Side-chain swaps in a minibinder against an HPr domain

The binder covers a surface made of an exposed β-strand, the helix beside it and nearby loops on its target, an HPr domain-containing protein from Candidatus Omnitrophota. Every structure and binding effect described here is computed rather than measured.

Target sequence: MSKKVIVEVVIKNPQGLHARPAAMFVQIASKYNSNIALQKGEERVNGKSIMGILTLGIEQNAKVVLEADGDDAAEVVTELTQLLTKESME

Starting binder, 87 residues: NDNNMPPFKITIDFGGGGEEFNFIGKNEREAKVITKVAELLFKLADASRETLERELEKLIANYTESQKALAREVFYTIVDGLERAAQ

In silico complex, binder last:
């Protein structure tokens, strides 16, 4: 039985999900056992793959779907949502 | 600053092929309340209703009154829904 949490979120980070924000996303996602997916439009990638995230080309104000599937899904979504909605990565 | 963010649409699924639960968080703080209640319920899936209620009140002890109201709404929506599905 898989536990799943799905959040639609608008990216507030001025850099979108490139370079440093993408690396931070993967670092956080990799701490958890859940399967993580990030989706923009019809494109869906593994949220633990830096190459996957970079290929989505997520810019500021993009609407994305974050999905976590696993026993720690709520924890990882909480932390990743905070990252995605930050207006500054300083 | 969070007051002007787009709403967070949150879907929580406990498995079993039955029921999804949908909530709207007006900002990041509300979204966090919703996902923290989900975390509690995921971790204590085999606990009695009484134990879950006790753990909820511990979780939210220091929340604002509006956050407590939201947490309880989310909690009972899910728990009551899961109990109906099991009958």
């Amino acid at each position: 039985m898989s536990k799943k949490v799905i959040v639609e979120v608008v990216i507030k980070n001025p850099q979108g999900l490139h370079a440093r924000p993408a690396a931070m996303f993967v670092q956080i996602a990799s701490k958890y056992n859940s399967n993580i997916a990030l989706q923009k439009g019809e494109e869906r990638v593994n949220g633990k793959s830096i190459m996957g995230i970079l290929t989505l080309g997520i810019e500021q104000n993009a609407k994305v779907v974050l999905e976590a599937d696993g026993d720690d899904a709520a924890e990882v979504v909480t932390e990743l949502t905070q990252l995605l909605t930050k207006e500054s990565m300083e | 600053n969070d007051n002007n963010m787009p709403p967070f649409k949150i879907t929580i699924d406990f498995g079993g092929g039955g029921e999804e639960f949908n909530f709207i968080g007006k900002n990041e703080r509300e979204a966090k309340v919703i996902t923290k209640v989900a975390e509690l319920l995921f971790k204590l899936a085999d606990a009695s209703r009484e134990t879950l209620e006790r753990e909820l009140e511990k979780l939210i002890a220091n929340y604002t009154e509006s956050q407590k109201a939201l947490a309880r709404e989310v909690f009972y929506t899910i728990v009551d829904g899961l109990e109906r599905a099991a009958q």

The binder's first strand and the following loop form backbone hydrogen bonds with target Ser2, Lys4, Ile6 and Glu8. Its first helix meets the target helix around Ala74, Glu75, Thr78 and Gln82. All swaps are in the binder, and each mutant is built on and compared with the running best, initially the starting design.

1. Is the mutant with glycine 16 to glutamate and glutamate 28 to arginine a poorer binder than the running best? Result: No, it is predicted to bind better, and both swaps carry forward. On the binder helix, Glu28 hydrogen-bonds to target Gln82. The longer Arg28 keeps that bond, adds others to the Gln82 backbone and target Thr85, and rests against Thr85. Binder loop residue Glu16 finds no lasting partner, so arginine is the likelier contributor, though it is not tested alone.

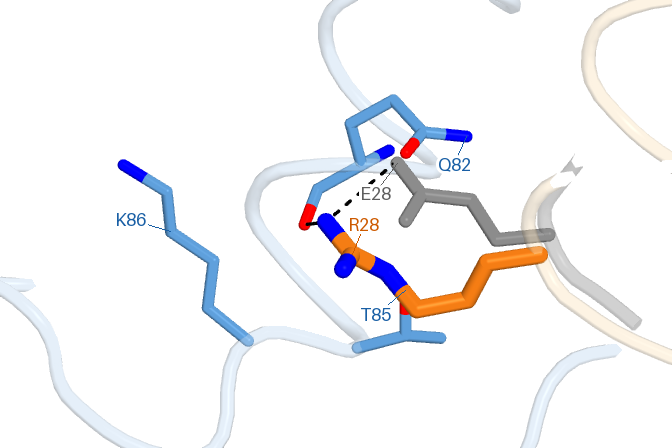
Glutamate 28 to arginine, with the old side chain gray, the new one orange, and target Gln82, Thr85 and Lys86 blue. Dashes in these pictures mark polar contacts in a single prediction; a bond that most other predictions lack is treated as absent in the text.

2. Is phenylalanine 42 to glutamate expected to increase affinity for the target? Result: No; a large decrease is expected, and the running best stands. Binder Phe42 reaches from its helix to target Lys3, Val5 and Ala74, bridging the target's strand and helix. With glutamate, the binder cannot be placed reliably, plausibly because a charged group suits this largely nonpolar patch poorly.

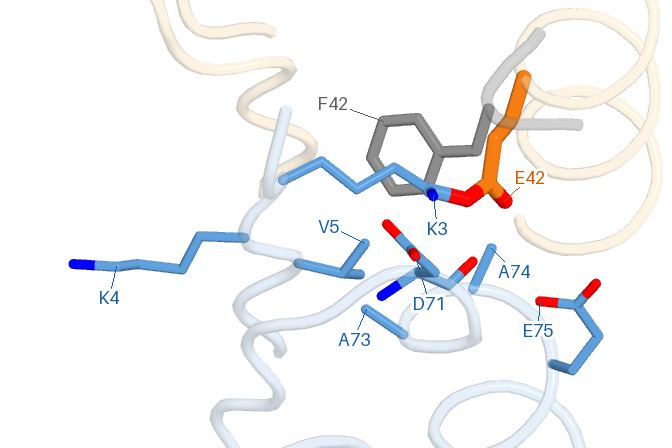
Phenylalanine 42 to glutamate, among target residues including Lys3, Val5 and Ala74.

3. Is phenylalanine 8 to valine with arginine 28 to valine predicted to improve, impair or maintain binding? Result: It is predicted to impair binding, and neither swap is kept. On the binder strand, Phe8 lies against target Thr81 and Thr85, whereas Val8 only grazes the target strand. Binder Val28 still touches Thr85 but cannot make arginine's hydrogen bonds. Either loss could matter.

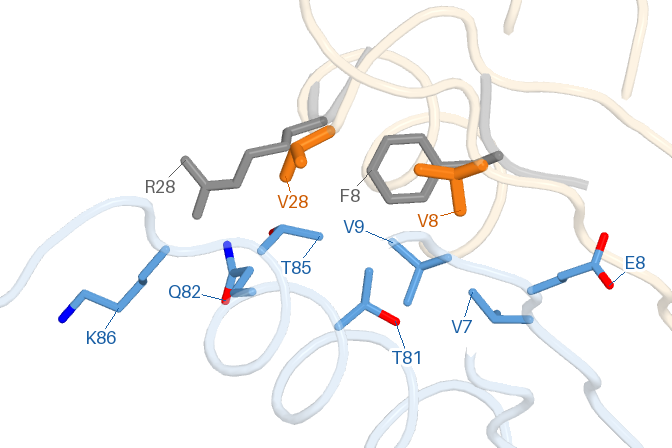
Phenylalanine 8 to valine and arginine 28 to valine, near target Val9, Thr81, Gln82 and Thr85.

4. What does proline 6 to isoleucine with lysine 9 to arginine do to the strength of the complex? Result: It weakens the modelled complex, and both swaps are dropped. Binder loop position 6 still touches target Val10, and strand position 9 still pairs with target Glu8. Binder Met5, however, loses contact with target Lys12. Proline may help shape the loop, but the two swaps' effects cannot be separated.

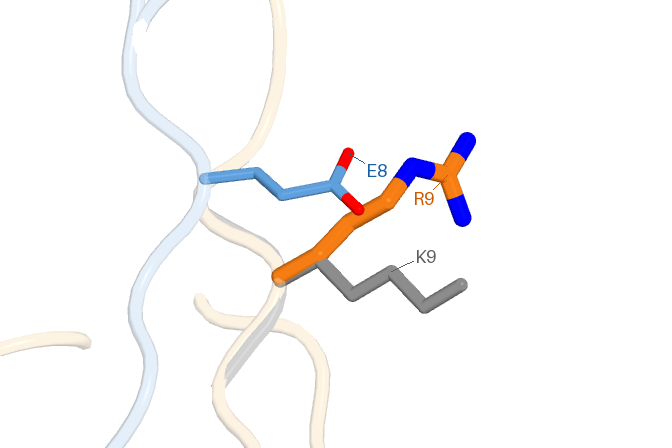
Lysine 9 to arginine, beside target Glu8.

5. Is the phenylalanine 8 to leucine mutant a poorer binder than the running best? Result: No, it is predicted to be about equivalent, and it is not adopted. Binder Leu8 trades the ring's contacts with target Thr81 and Thr85 for Val7 and Val9, while binder Lys32 comes to rest on target Gln82. One set of contacts seems to offset the other.

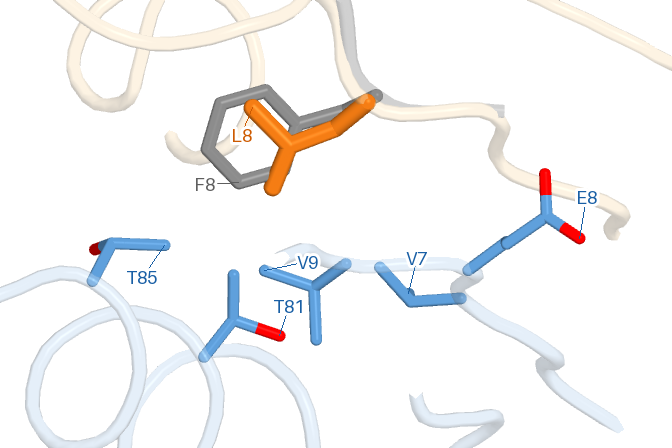
Phenylalanine 8 to leucine, with target Val7, Val9, Thr81 and Thr85.

6. Is phenylalanine 8 to isoleucine expected to increase affinity? Result: No; little change is expected, so the running best stays. Binder Ile8 touches target Val9 and Thr85. On the binder helix, Lys32 gains contact with target Gln82, and Glu39 meets target Ala74 and hydrogen-bonds to Thr78. These additions bring no clear computed benefit.

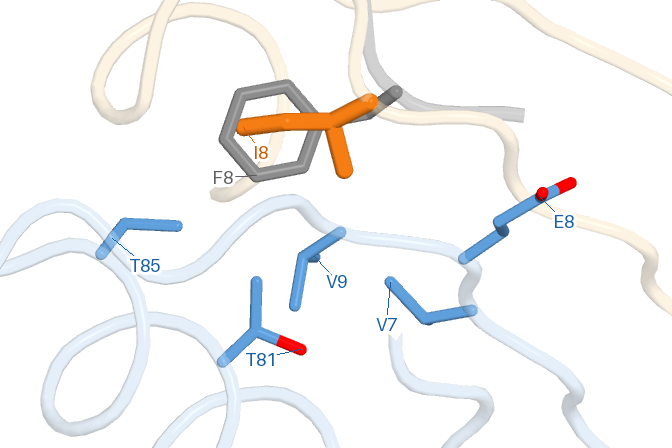
Phenylalanine 8 to isoleucine, with target Val7, Val9, Thr81 and Thr85.

7. Is asparagine 1 to aspartate with aspartate 13 to isoleucine expected to improve, impair or maintain binding? Result: It is predicted to improve binding greatly, and this mutant becomes the running best. Binder position 1 loses a faint contact with target Glu87. Strand position 13 keeps its backbone bond and packing with target Lys4, while binder Phe14 gains target Met1 and Lys3, and binder Phe42 gains Lys4. Isoleucine favors strands far more than aspartate does and may settle this end of the sheet, although neither swap is tested alone.

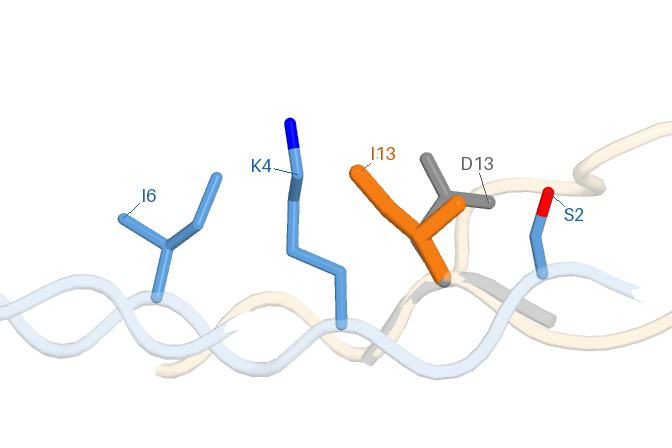
Aspartate 13 to isoleucine, alongside target Ser2, Lys4 and Ile6.

8. What does methionine 5 to alanine with threonine 35 to valine do to the strength of the complex? Result: It is predicted to weaken it greatly, and the pair is discarded. Shortening binder loop residue Met5 removes its contact with target Thr85. On the binder helix, Val35 touches target Ala74 but lacks the hydroxyl that bonds to target Thr78. Binder Phe14 also loses target Met1 and Lys3, and binder Arg28 its bond to the target Gln82 backbone, so the cost may be spread across the interface.

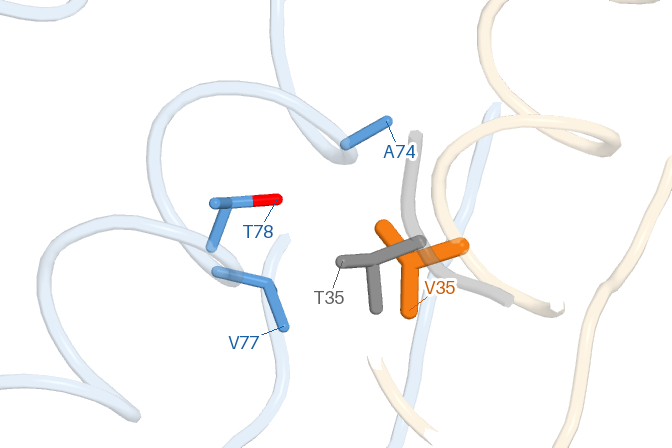
Threonine 35 to valine, near target Ala74, Val77 and Thr78.

9. Is the lysine 36 to aspartate mutant a poorer binder than the running best? Result: No, its computed binding is about the same, and lysine stays. Binder Lys36, on the helix, only brushes target Thr78, and Asp36 has no stable contact, which may explain why reversing the charge is tolerated. Elsewhere, binder Glu16 gains target Met1, while binder Arg28 and Phe42 each shed a contact.

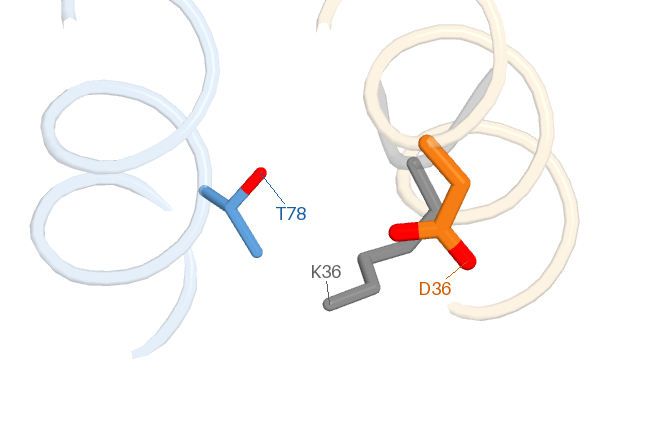
Lysine 36 to aspartate, near target Thr78.

10. Is isoleucine 12 to proline with arginine 28 to lysine expected to increase affinity? Result: No; a large decrease is expected, and neither swap is retained. No dependable arrangement of the complex emerges. Binder Ile12 hardly meets target Lys4, but it lies in the pairing strand, which proline could distort with its ring and missing amide hydrogen. Lysine also offers fewer hydrogen-bond donors than arginine to target Gln82 and Thr85, so either swap may contribute.

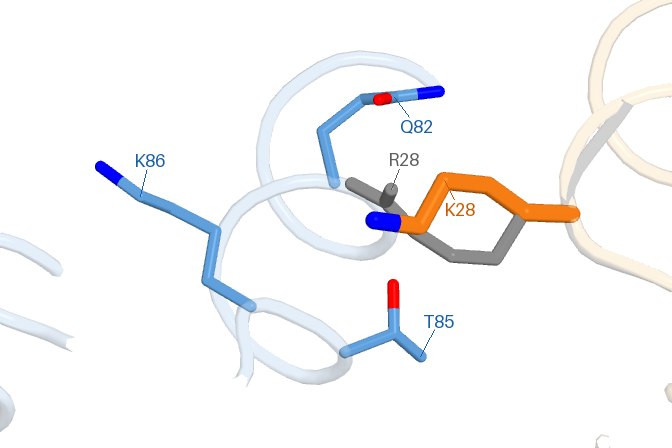
Arginine 28 to lysine, with target Gln82, Thr85 and Lys86.

11. On the present running best, is phenylalanine 8 to isoleucine predicted to improve, impair or maintain binding? Result: It is predicted to improve binding, and the swap carries forward. Binder Ile8 keeps target Val9 and Thr85 while giving up Thr81. Binder Arg28 and Lys32 add contacts with target Gln82, and binder Glu39 bonds to target Thr78. The smaller side chain may let the helices fit together better. Mutant 6 makes similar gains to no clear effect, so the benefit seems to depend on the swaps at positions 1 and 13, in a way the contacts leave unexplained.

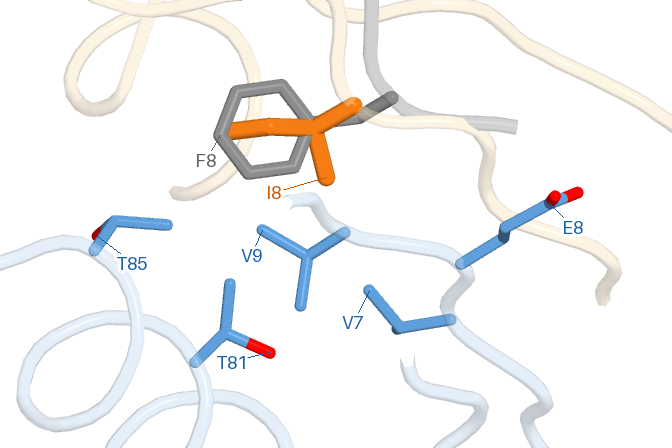
Phenylalanine 8 to isoleucine, beside target Val9, Thr81 and Thr85.

12. What does glutamate 39 to methionine do to the strength of the complex? Result: Nothing notable is predicted, and glutamate remains. Both side chains reach from the binder helix to target Ala74 and Glu75. Methionine removes a negative charge near Glu75 but forfeits the hydrogen bond to target Thr78, and binder Ile8 loses target Thr85. The relief and the losses may cancel.

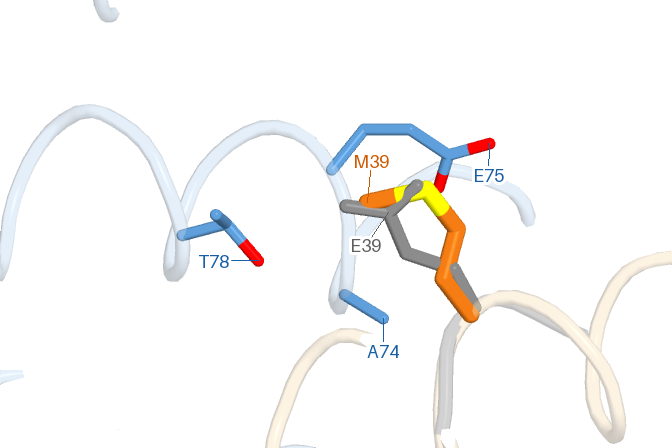
Glutamate 39 to methionine, with target Ala74, Glu75 and Thr78.

13. Is the isoleucine 10 to methionine mutant a poorer binder than the running best? Result: No, it is modelled as roughly equivalent, and the running best is unchanged. Either residue on the binder strand lies against target Val7, suggesting that this spot accepts more than one nonpolar shape.

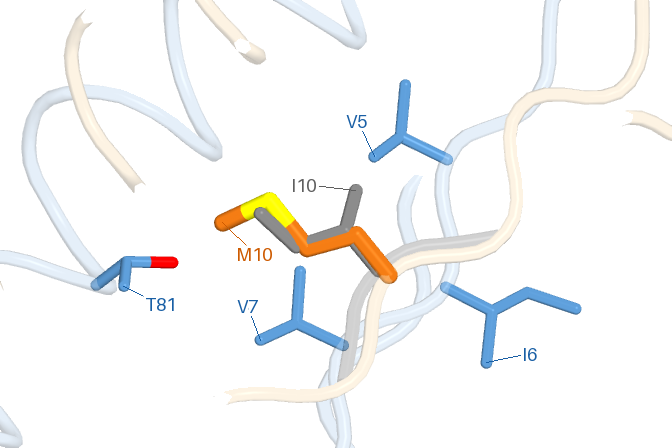
Isoleucine 10 to methionine, near target Val5, Val7 and Thr81.

14. Is asparagine 4 to proline expected to increase affinity? Result: No; a decrease is expected, and the swap is left behind. Binder loop residue Asn4 only skims target Glu87, and Pro4 makes no sustained contact. Farther away, binder Phe14 loses target Lys3 and binder Phe42 loses target Lys4. A stiffer loop might shift the binder's seating, but local contacts do not explain the result.

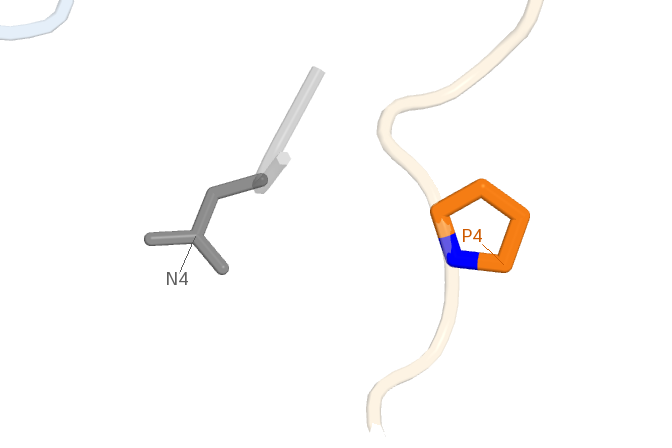
Asparagine 4 to proline, with the old binder overlaid on the new pose and no target residue near enough to draw.

15. Is isoleucine 8 to glutamate with threonine 11 to valine expected to improve, impair or maintain binding? Result: It is expected to impair binding severely, and both swaps are set aside. Binder Glu8 fails to reproduce isoleucine's packing against target Val9 and Thr85, and binder Arg28 and Lys32 lose contacts with target Gln82. On the binder strand, Val11 preserves the backbone bond to target Ile6. A charge in a mostly nonpolar site is the more plausible cause, though valine is not ruled out.

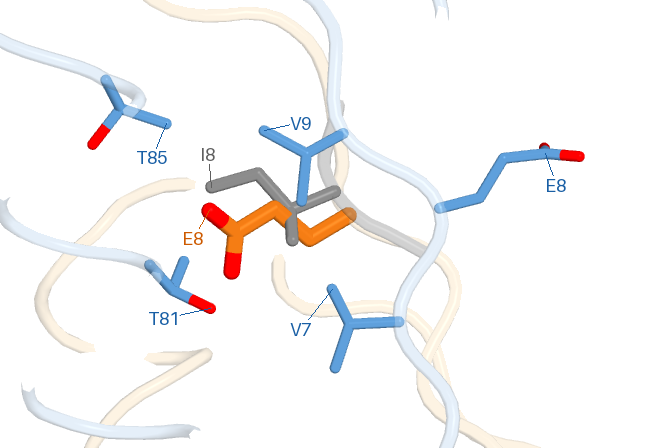
Isoleucine 8 to glutamate, among target Val7, Val9, Thr81 and Thr85.

16. What does lysine 9 to valine do to the strength of the complex? Result: It weakens the predicted complex greatly, so lysine stays. Binder Val9 keeps the backbone bond with target Glu8 but loses lysine's packing and salt bridge to that residue. Binder Phe14 and Phe42 also lose contacts near the target's N-terminus. Although valine suits strands, it apparently cannot replace lysine's reach and charge.

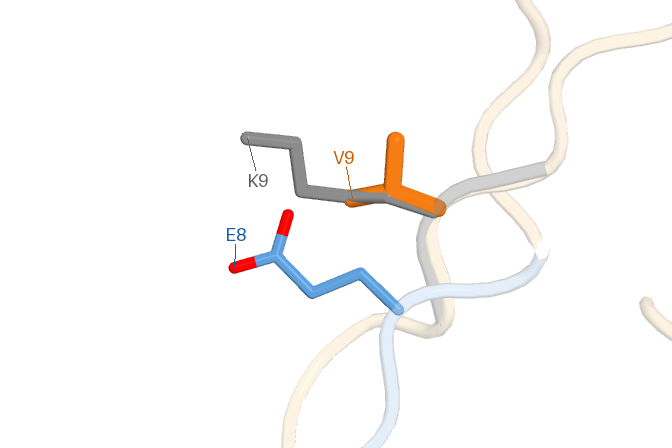
Lysine 9 to valine, beside target Glu8.

The best design overall is mutant 11, which is predicted to bind far better than the start. It carries asparagine 1 to aspartate, phenylalanine 8 to isoleucine, aspartate 13 to isoleucine, glycine 16 to glutamate and glutamate 28 to arginine.

Final sequence: DDNNMPPIKITIIFGEGGEEFNFIGKNRREAKVITKVAELLFKLADASRETLERELEKLIANYTESQKALAREVFYTIVDGLERAAQ

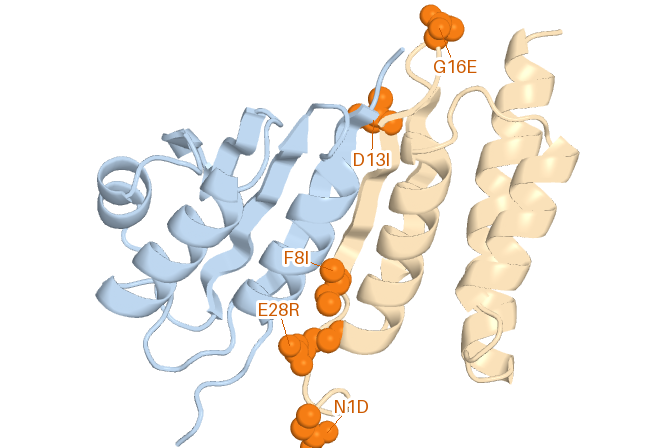
The whole final complex, with the target pale blue, the binder pale orange and the side chains that differ from the start as orange spheres.

For this target, the predictions favor a binder strand that pairs with the target backbone from Ser2 to Glu8. Along that strand they favor isoleucine at position 8, lysine at 9 opposite target Glu8, and a nonpolar residue such as isoleucine or methionine at 10. Isoleucine at 13, tested only together with Asp1, accompanies extra packing by binder Phe14.

On the binder helix, the favored arrangement has Arg28 bonding to target Gln82 and Thr85, Thr35 offering a hydroxyl to target Thr78, and the Phe42 ring covering target Val5 and Ala74. The evidence for positions 28 and 35 comes from paired swaps. Binder positions 36 and 39 tolerate the alternatives tried.

The predictions argue against glutamate at binder position 42, valine at 9 and proline at 4. Less directly, they also argue against a small or charged side chain at 8, proline within the pairing strand, and giving up Met5 or Pro6 in the loop that leads into it.